Scientist: The starting design is a nanobody against a YopT-type cysteine protease domain-containing protein from the Pseudomonas syringae group.

Target: TQPLKPPGIARMAQTVASDVAQAGRKHLLSLRFGNLQGHGIACSCEGDQFKLFDPHLGELHSSRSAAPQMLKALIDYYESLNYDVACVNEFRVS

Starting nanobody: DVQLVESGGGLVQAGGSLRLSCAASGFTVLDYNMYWGRQAPGKGREWVSGIMRGVPIIAYASSVKGRFTISRDNAKNTLYLQMNNLKPEDTALYYCVKAYGGDSPGLFRLDPDDYWGQGTQVTVSS

The predicted pose of the binder on its target:
Amino acid sequence: TQPLKPPGIARMAQTVASDVAQAGRKHLLSLRFGNLQGHGIACSCEGDQFKLFDPHLGELHSSRSAAPQMLKALIDYYESLNYDVACVNEFRVS
Amino acid sequence: DVQLVESGGGLVQAGGSLRLSCAASGFTVLDYNMYWGRQAPGKGREWVSGIMRGVPIIAYASSVKGRFTISRDNAKNTLYLQMNNLKPEDTALYYCVKAYGGDSPGLFRLDPDDYWGQGTQVTVSS
């Protein structure tokens, strides 16, 4: 049996941040919406600088420790537009 | 009373730089999402760059990425916009804005209830 999905946006953001906000890593993220559409985002972490590029919003910068808050802000934004974010798929590029 | 006083605008040649300042009073800048907006002649208001309350999470519109830098001096209760490599298309009245909501969407978009300063004019000649 599968465990229950994480219940909230904050938990999802924390989980993704723990994977992608590590120095030297680059990822592509896919926000998967409840309607099965996806939205692609690039991110990179270089030292203590975490950067994220969203084609709609532009470029976001934070420290590594603030990456969970940045990812939550991003997900909250799409939720405010009625895009129900069901999960975030991660694809490490480097 | 909430007050936002922008300064640092002016006339500059293309490729030049300007630093805008926004002195805030009546509230603590760190406690609110803050952003710079601009309005070019004959156009609507455009979100330029924002900084999240409490933490230094920063966002830039694609049109200014790599050229503009937003920053916040909490001790002076002041917001800044360093503008480098200015282009004629950057000509606009630039506003310091206190976002109404504390939530994340206020970081990334305009809201009718946002509090806007009076603005400072930036004119970039070719």

How does it sit?

Colleague: The structures and the effects of all mutations are computed, not measured, and numbering is sequential rather than by an antibody scheme. The nanobody lies along a target strand, its I58 and Y60 making backbone hydrogen bonds with the target's H61 and E59. Its CDR2 residues V55 and I57 reach a neighbouring helix around Q69, while S104, P105 and F108 in CDR3 meet that helix between A73 and S80. This design is our first reference, the best so far against which a mutation is judged.

Scientist: The binder's F108 rests against target L57, L60, A73 and Y77. What does F108Y do?

Colleague: That design is a much poorer predicted binder, with no reliable placement on the target. Tyrosine adds only a hydroxyl, so I infer that this largely hydrophobic patch cannot easily house a polar tip.

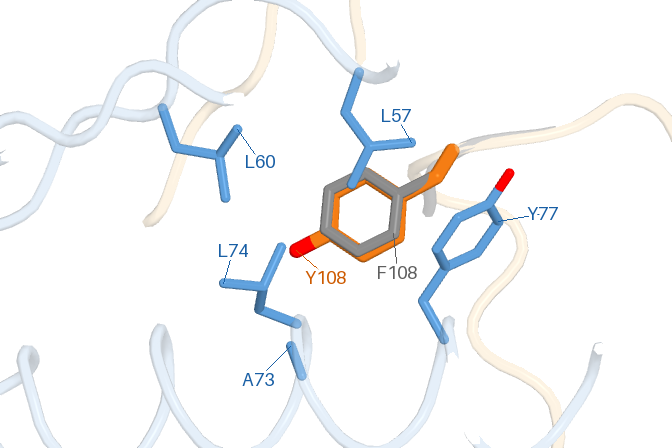
F108Y is overlaid near target L57, L60, A73 and Y77, with the old side chain gray, the new one orange and target residues blue. In every panel, a dashed line is a polar contact in that particular model; the text goes by what most predictions agree on, which may be fewer bonds.

Scientist: In CDR2, I57 touches target S62, A66, Q69 and M70. How about I57M?

Colleague: It is a far poorer predicted binder, and its pose is uncertain. Methionine is still hydrophobic, but it is longer, more flexible and unbranched, which may suit the space between strand and helix badly.

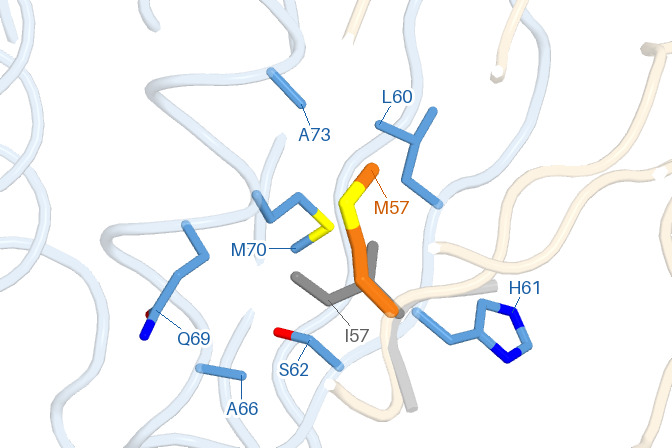
I57M is shown with target S62, A66, Q69 and M70.

Scientist: And F108L, replacing the ring that meets target L57, L60, A73 and Y77?

Colleague: This is a poorer predicted binder, again without a dependable pose. Leucine keeps the nonpolar character but probably cannot span the patch as a broad, flat ring does.

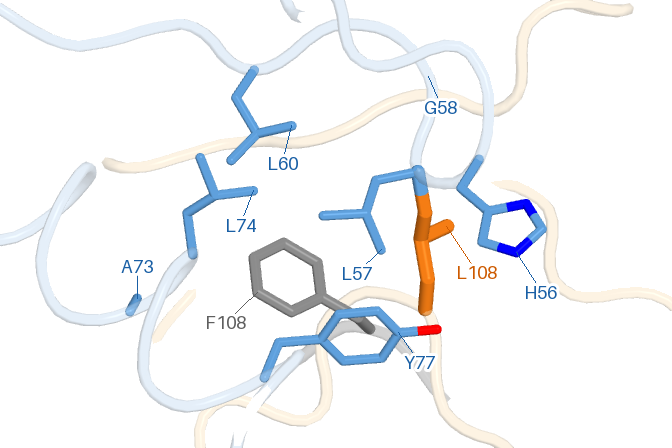
F108L is shown with target L57, L60, A73 and Y77.

Scientist: What about I57T, at the isoleucine lying against target S62, A66, Q69 and M70?

Colleague: The design is a much poorer predicted binder and finds no clear position. Threonine branches at the beta carbon as isoleucine does, but it may put a hydroxyl where the target's A66 and M70 favor hydrocarbon.

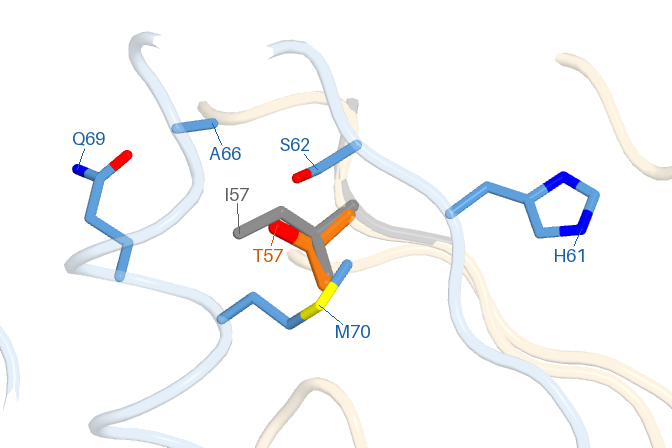
I57T is overlaid near target S62, A66, Q69 and M70.

Scientist: M52 in CDR2 only grazes target A73. What happens with M52W?

Colleague: It gives a poorer predicted binder whose placement is unresolved. The bulky indole might crowd the helix or the nanobody's own loops. A weak contact need not mean there is room to fill.

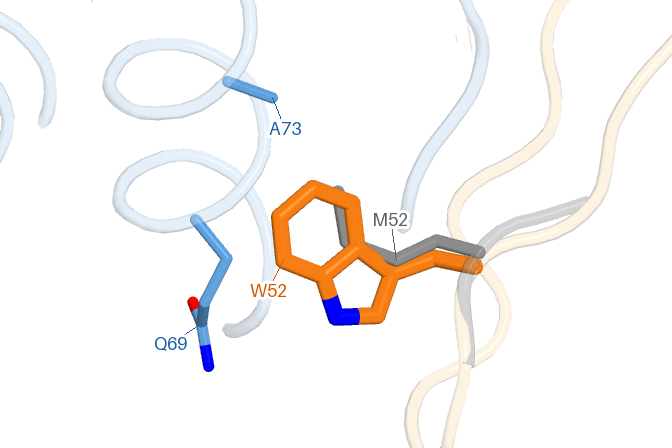
M52W is shown with target Q69 and A73.

Scientist: A59, also in CDR2, sits against target L60. How does A59Y fare?

Colleague: It is a far poorer predicted binder, with no trustworthy pose. The alanine lies between the two binder residues that hydrogen-bond to the target's strand, so a large ring could push the backbones apart.

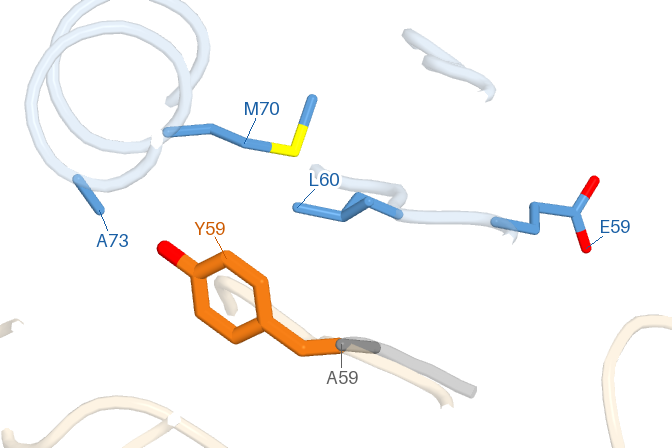
A59Y is shown with target E59, L60, M70 and A73.

Scientist: Suppose the same alanine on target L60 becomes lysine, A59K?

Colleague: We get a poorer predicted binder and no settled pose. Target E59 is close in sequence, but neighbouring side chains on a strand point opposite ways. Lysine probably brings length and charge to the hydrophobic L60 side.

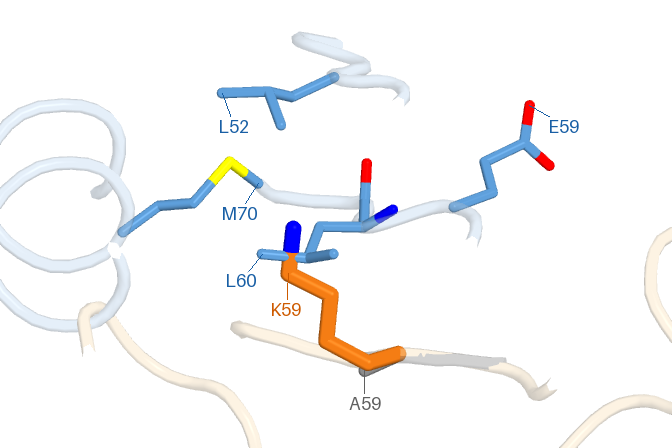
A59K is overlaid near target E59, L60 and M70.

Scientist: Then A59F, which offers target L60 a nonpolar ring in place of the methyl?

Colleague: That is a much poorer predicted binder, also lacking a reliable pose. Since phenylalanine fares badly without any hydroxyl or charge, size looks like the shared problem here.

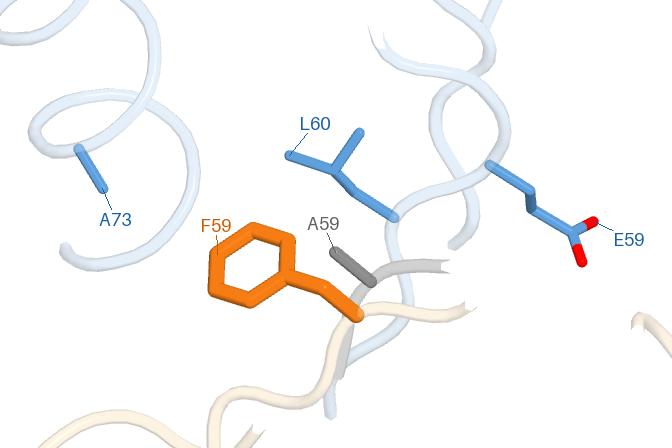
A59F is shown with target E59, L60 and A73.

Scientist: I57V shortens the side chain touching target S62, A66, Q69 and M70. What comes of it?

Colleague: It is a better predicted binder and becomes the reference. V57 keeps A66, Q69 and M70 but lets go of S62, while the binder's M52 gains a contact with target Q69, and its P56 one with target A66. Valine stays nonpolar and beta-branched, and being one carbon smaller may let CDR2 settle closer to the helix.

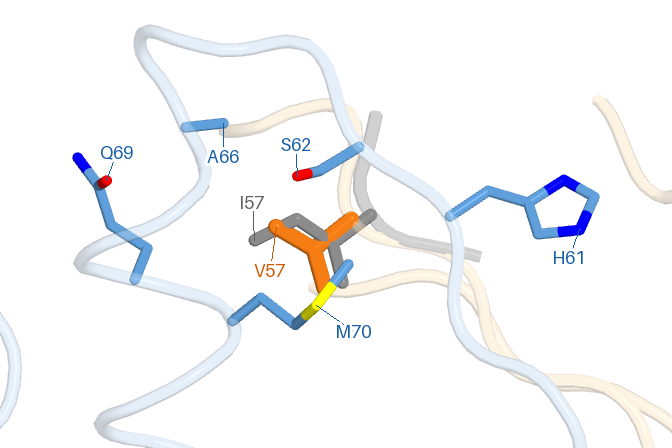
I57V is shown with target S62, A66, Q69 and M70.

Scientist: With V57 in place, what does A59Y do to the position facing target L60?

Colleague: Once more the design is a far poorer predicted binder with an uncertain pose. Trimming residue 57 apparently makes no room for a ring at 59.

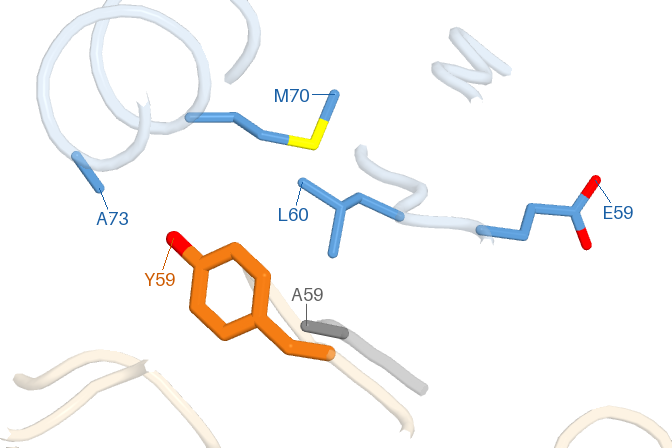
A59Y in the V57 background is shown with target E59, L60, M70 and A73.

Scientist: G106 in CDR3 has no lasting contact with the target. What about G106S?

Colleague: This design is a better predicted binder, so the reference now carries I57V/G106S. Serine makes no consistent contact either, so the contacts don't explain the gain. Replacing a flexible glycine might steady the loop that holds P105 and F108, but that is conjecture.

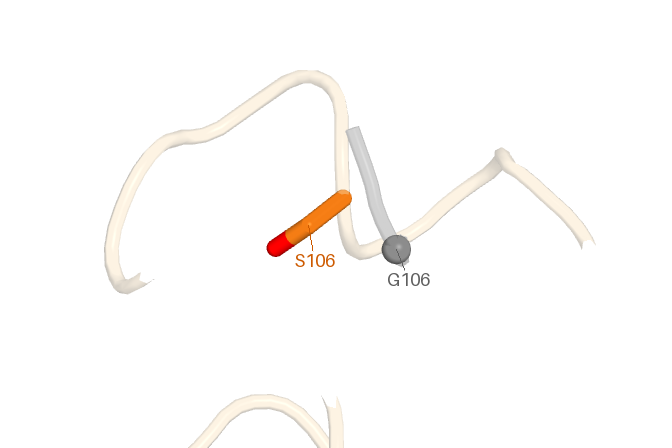
G106S is shown with no target residue close enough to be drawn.

Scientist: In this reference, V57 touches target Q69 and M70. How does V57L do?

Colleague: It is a much poorer predicted binder and cannot be placed with confidence. Leucine has isoleucine's size but branches one carbon farther out. Taken with methionine and threonine, that suggests the site prefers a side chain that is both beta-branched, which suits an extended backbone, and nonpolar.

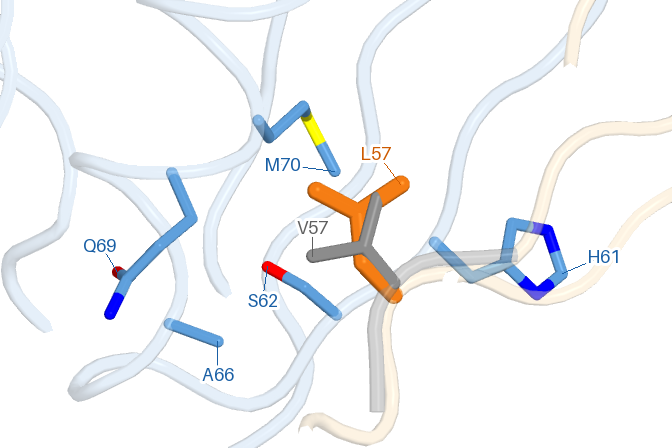
V57L is shown with target A66, Q69 and M70.

Scientist: The binder's I58 shares a backbone hydrogen bond with target H61. And I58T?

Colleague: The result is a better predicted binder, and I58T joins the reference. The backbone bond stays, while V57 loses its contact with target Q69, so no new contact accounts for the gain. Threonine favors strands and is more polar, which may suit a side chain that does no packing against the target.

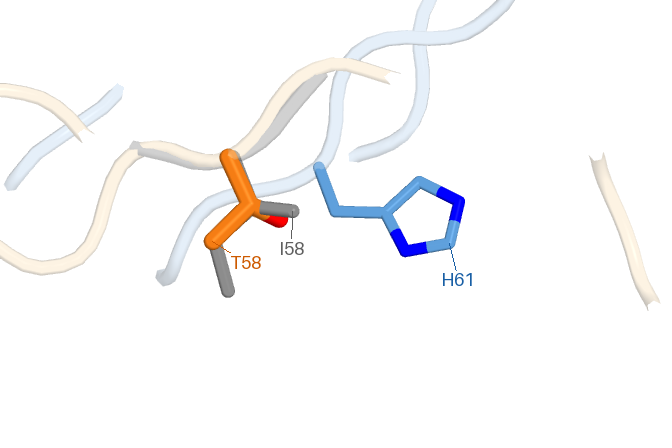
I58T is shown with target H61.

Scientist: F108 still meets target L57, L60, A73 and Y77. What does F108Y do in this background?

Colleague: It is a far poorer predicted binder, and the nanobody shifts. Y108 touches target L57, G58 and E59 and hydrogen-bonds to the E59 backbone. The binder's V57 picks up target L60, P105 picks up target L57, and K65 forms a salt bridge with target E59. However, A59 leaves target L60, and Y60 loses both its backbone bond to E59 and its packing on H61. The hydroxyl seems to find a partner at the expense of the strand pairing, a cost the new contacts don't repay.

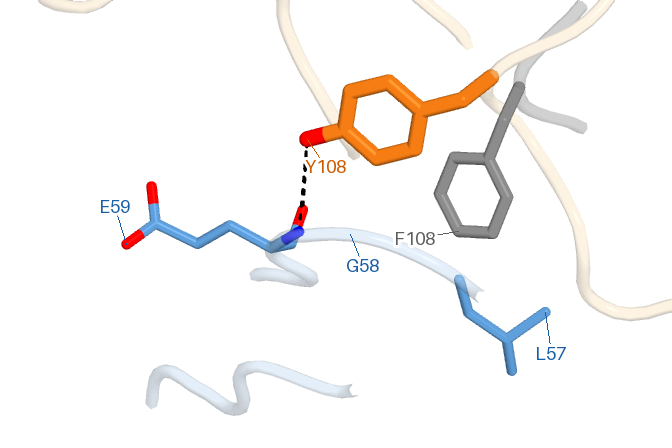
F108Y is shown with target L57, G58 and E59, the old binder laid onto the new pose.

Scientist: What about A59P, at the alanine against target L60?

Colleague: That design is a much poorer predicted binder, with no dependable pose. Proline is compact, but its ring restricts the backbone and removes the amide hydrogen, probably distorting the strand. Small size alone does not appear to be enough.

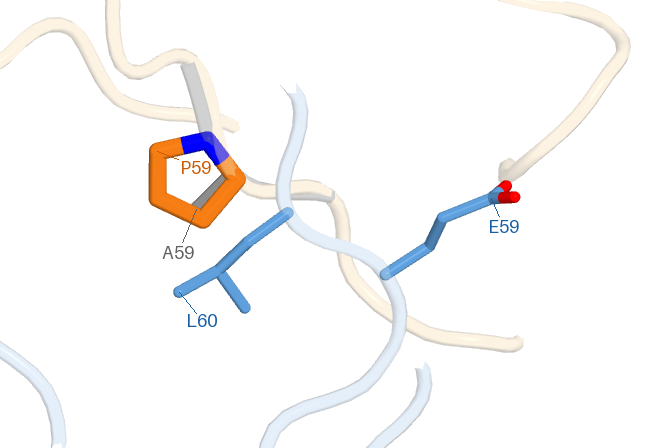
A59P is overlaid near target E59 and L60.

Scientist: T58 holds the backbone hydrogen bond with target H61. How does T58P fare?

Colleague: It is a far poorer predicted binder, and its position is unresolved. Isoleucine and threonine both support that bond, whereas proline cannot donate a backbone hydrogen bond and likely disrupts the pairing.

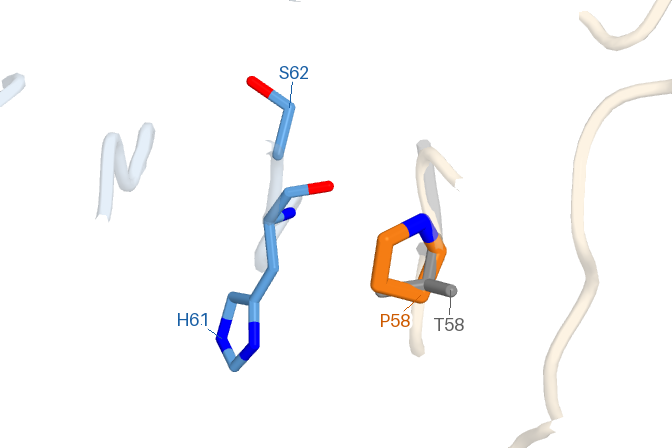
T58P is overlaid near target H61 and S62.

Scientist: S104 in CDR3 touches target A73 and D76 and hydrogen-bonds to D76. What does S104Y do?

Colleague: It makes a poorer predicted binder. Y104 still lies against D76, but the hydrogen bond and the A73 contact are gone. Serine holds its hydroxyl close to the backbone, and tyrosine probably carries its own too far out to reach the aspartate.

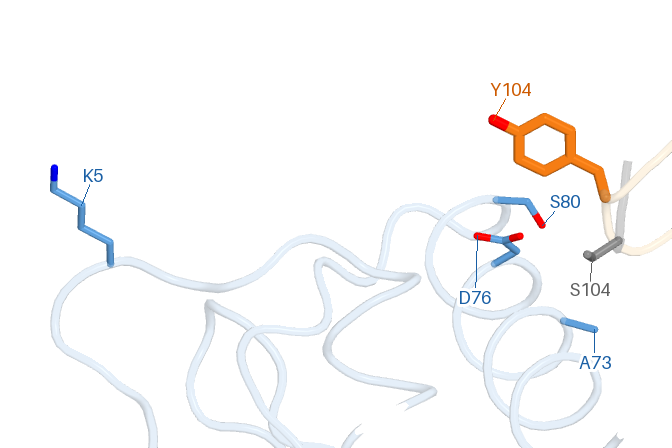
S104Y is shown with target A73, D76 and S80.

Scientist: Which design is best overall?

Colleague: The one with I57V/I58T/G106S. It is a much better predicted binder than the start, though confidence in its modelled interface is only moderate.

Final nanobody: DVQLVESGGGLVQAGGSLRLSCAASGFTVLDYNMYWGRQAPGKGREWVSGIMRGVPVTAYASSVKGRFTISRDNAKNTLYLQMNNLKPEDTALYYCVKAYGGDSPSLFRLDPDDYWGQGTQVTVSS

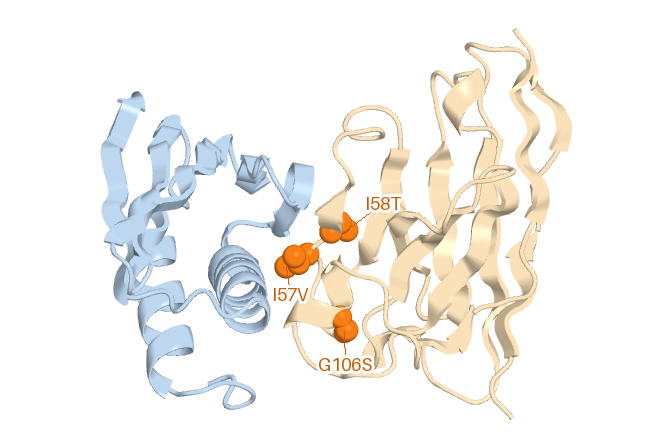
The final complex has the target in pale blue, the binder in pale orange and the side chains that differ from the start as orange spheres.

Scientist: So what does this target want from a binder?

Colleague: The predictions favor backbone pairing with its strand, from binder positions 58 and 60 to target H61 and E59, with threonine preferred over isoleucine at 58. Between them, alanine at 59 suits target L60. Position 57 does best with a small, nonpolar, beta-branched valine against target M70, while the binder's M52, V55 and P56 cover target Q69 and A66.

In CDR3, they favor phenylalanine at 108 on the patch formed by target L57, L60, A73 and Y77, and serine at 104 to hydrogen-bond with target D76. Serine at 106 helps without a steady contact. The binder's P105, R109 and K65 also meet the target, but their importance is untested.

They disfavor proline at 58 or 59, large or charged side chains at 59, polar or non-beta-branched replacements at 57, tyrosine or leucine at 108, and the bulky rings of W52 and Y104. Here the predicted gains come from modest changes that preserve the strand pairing and the aromatic contact.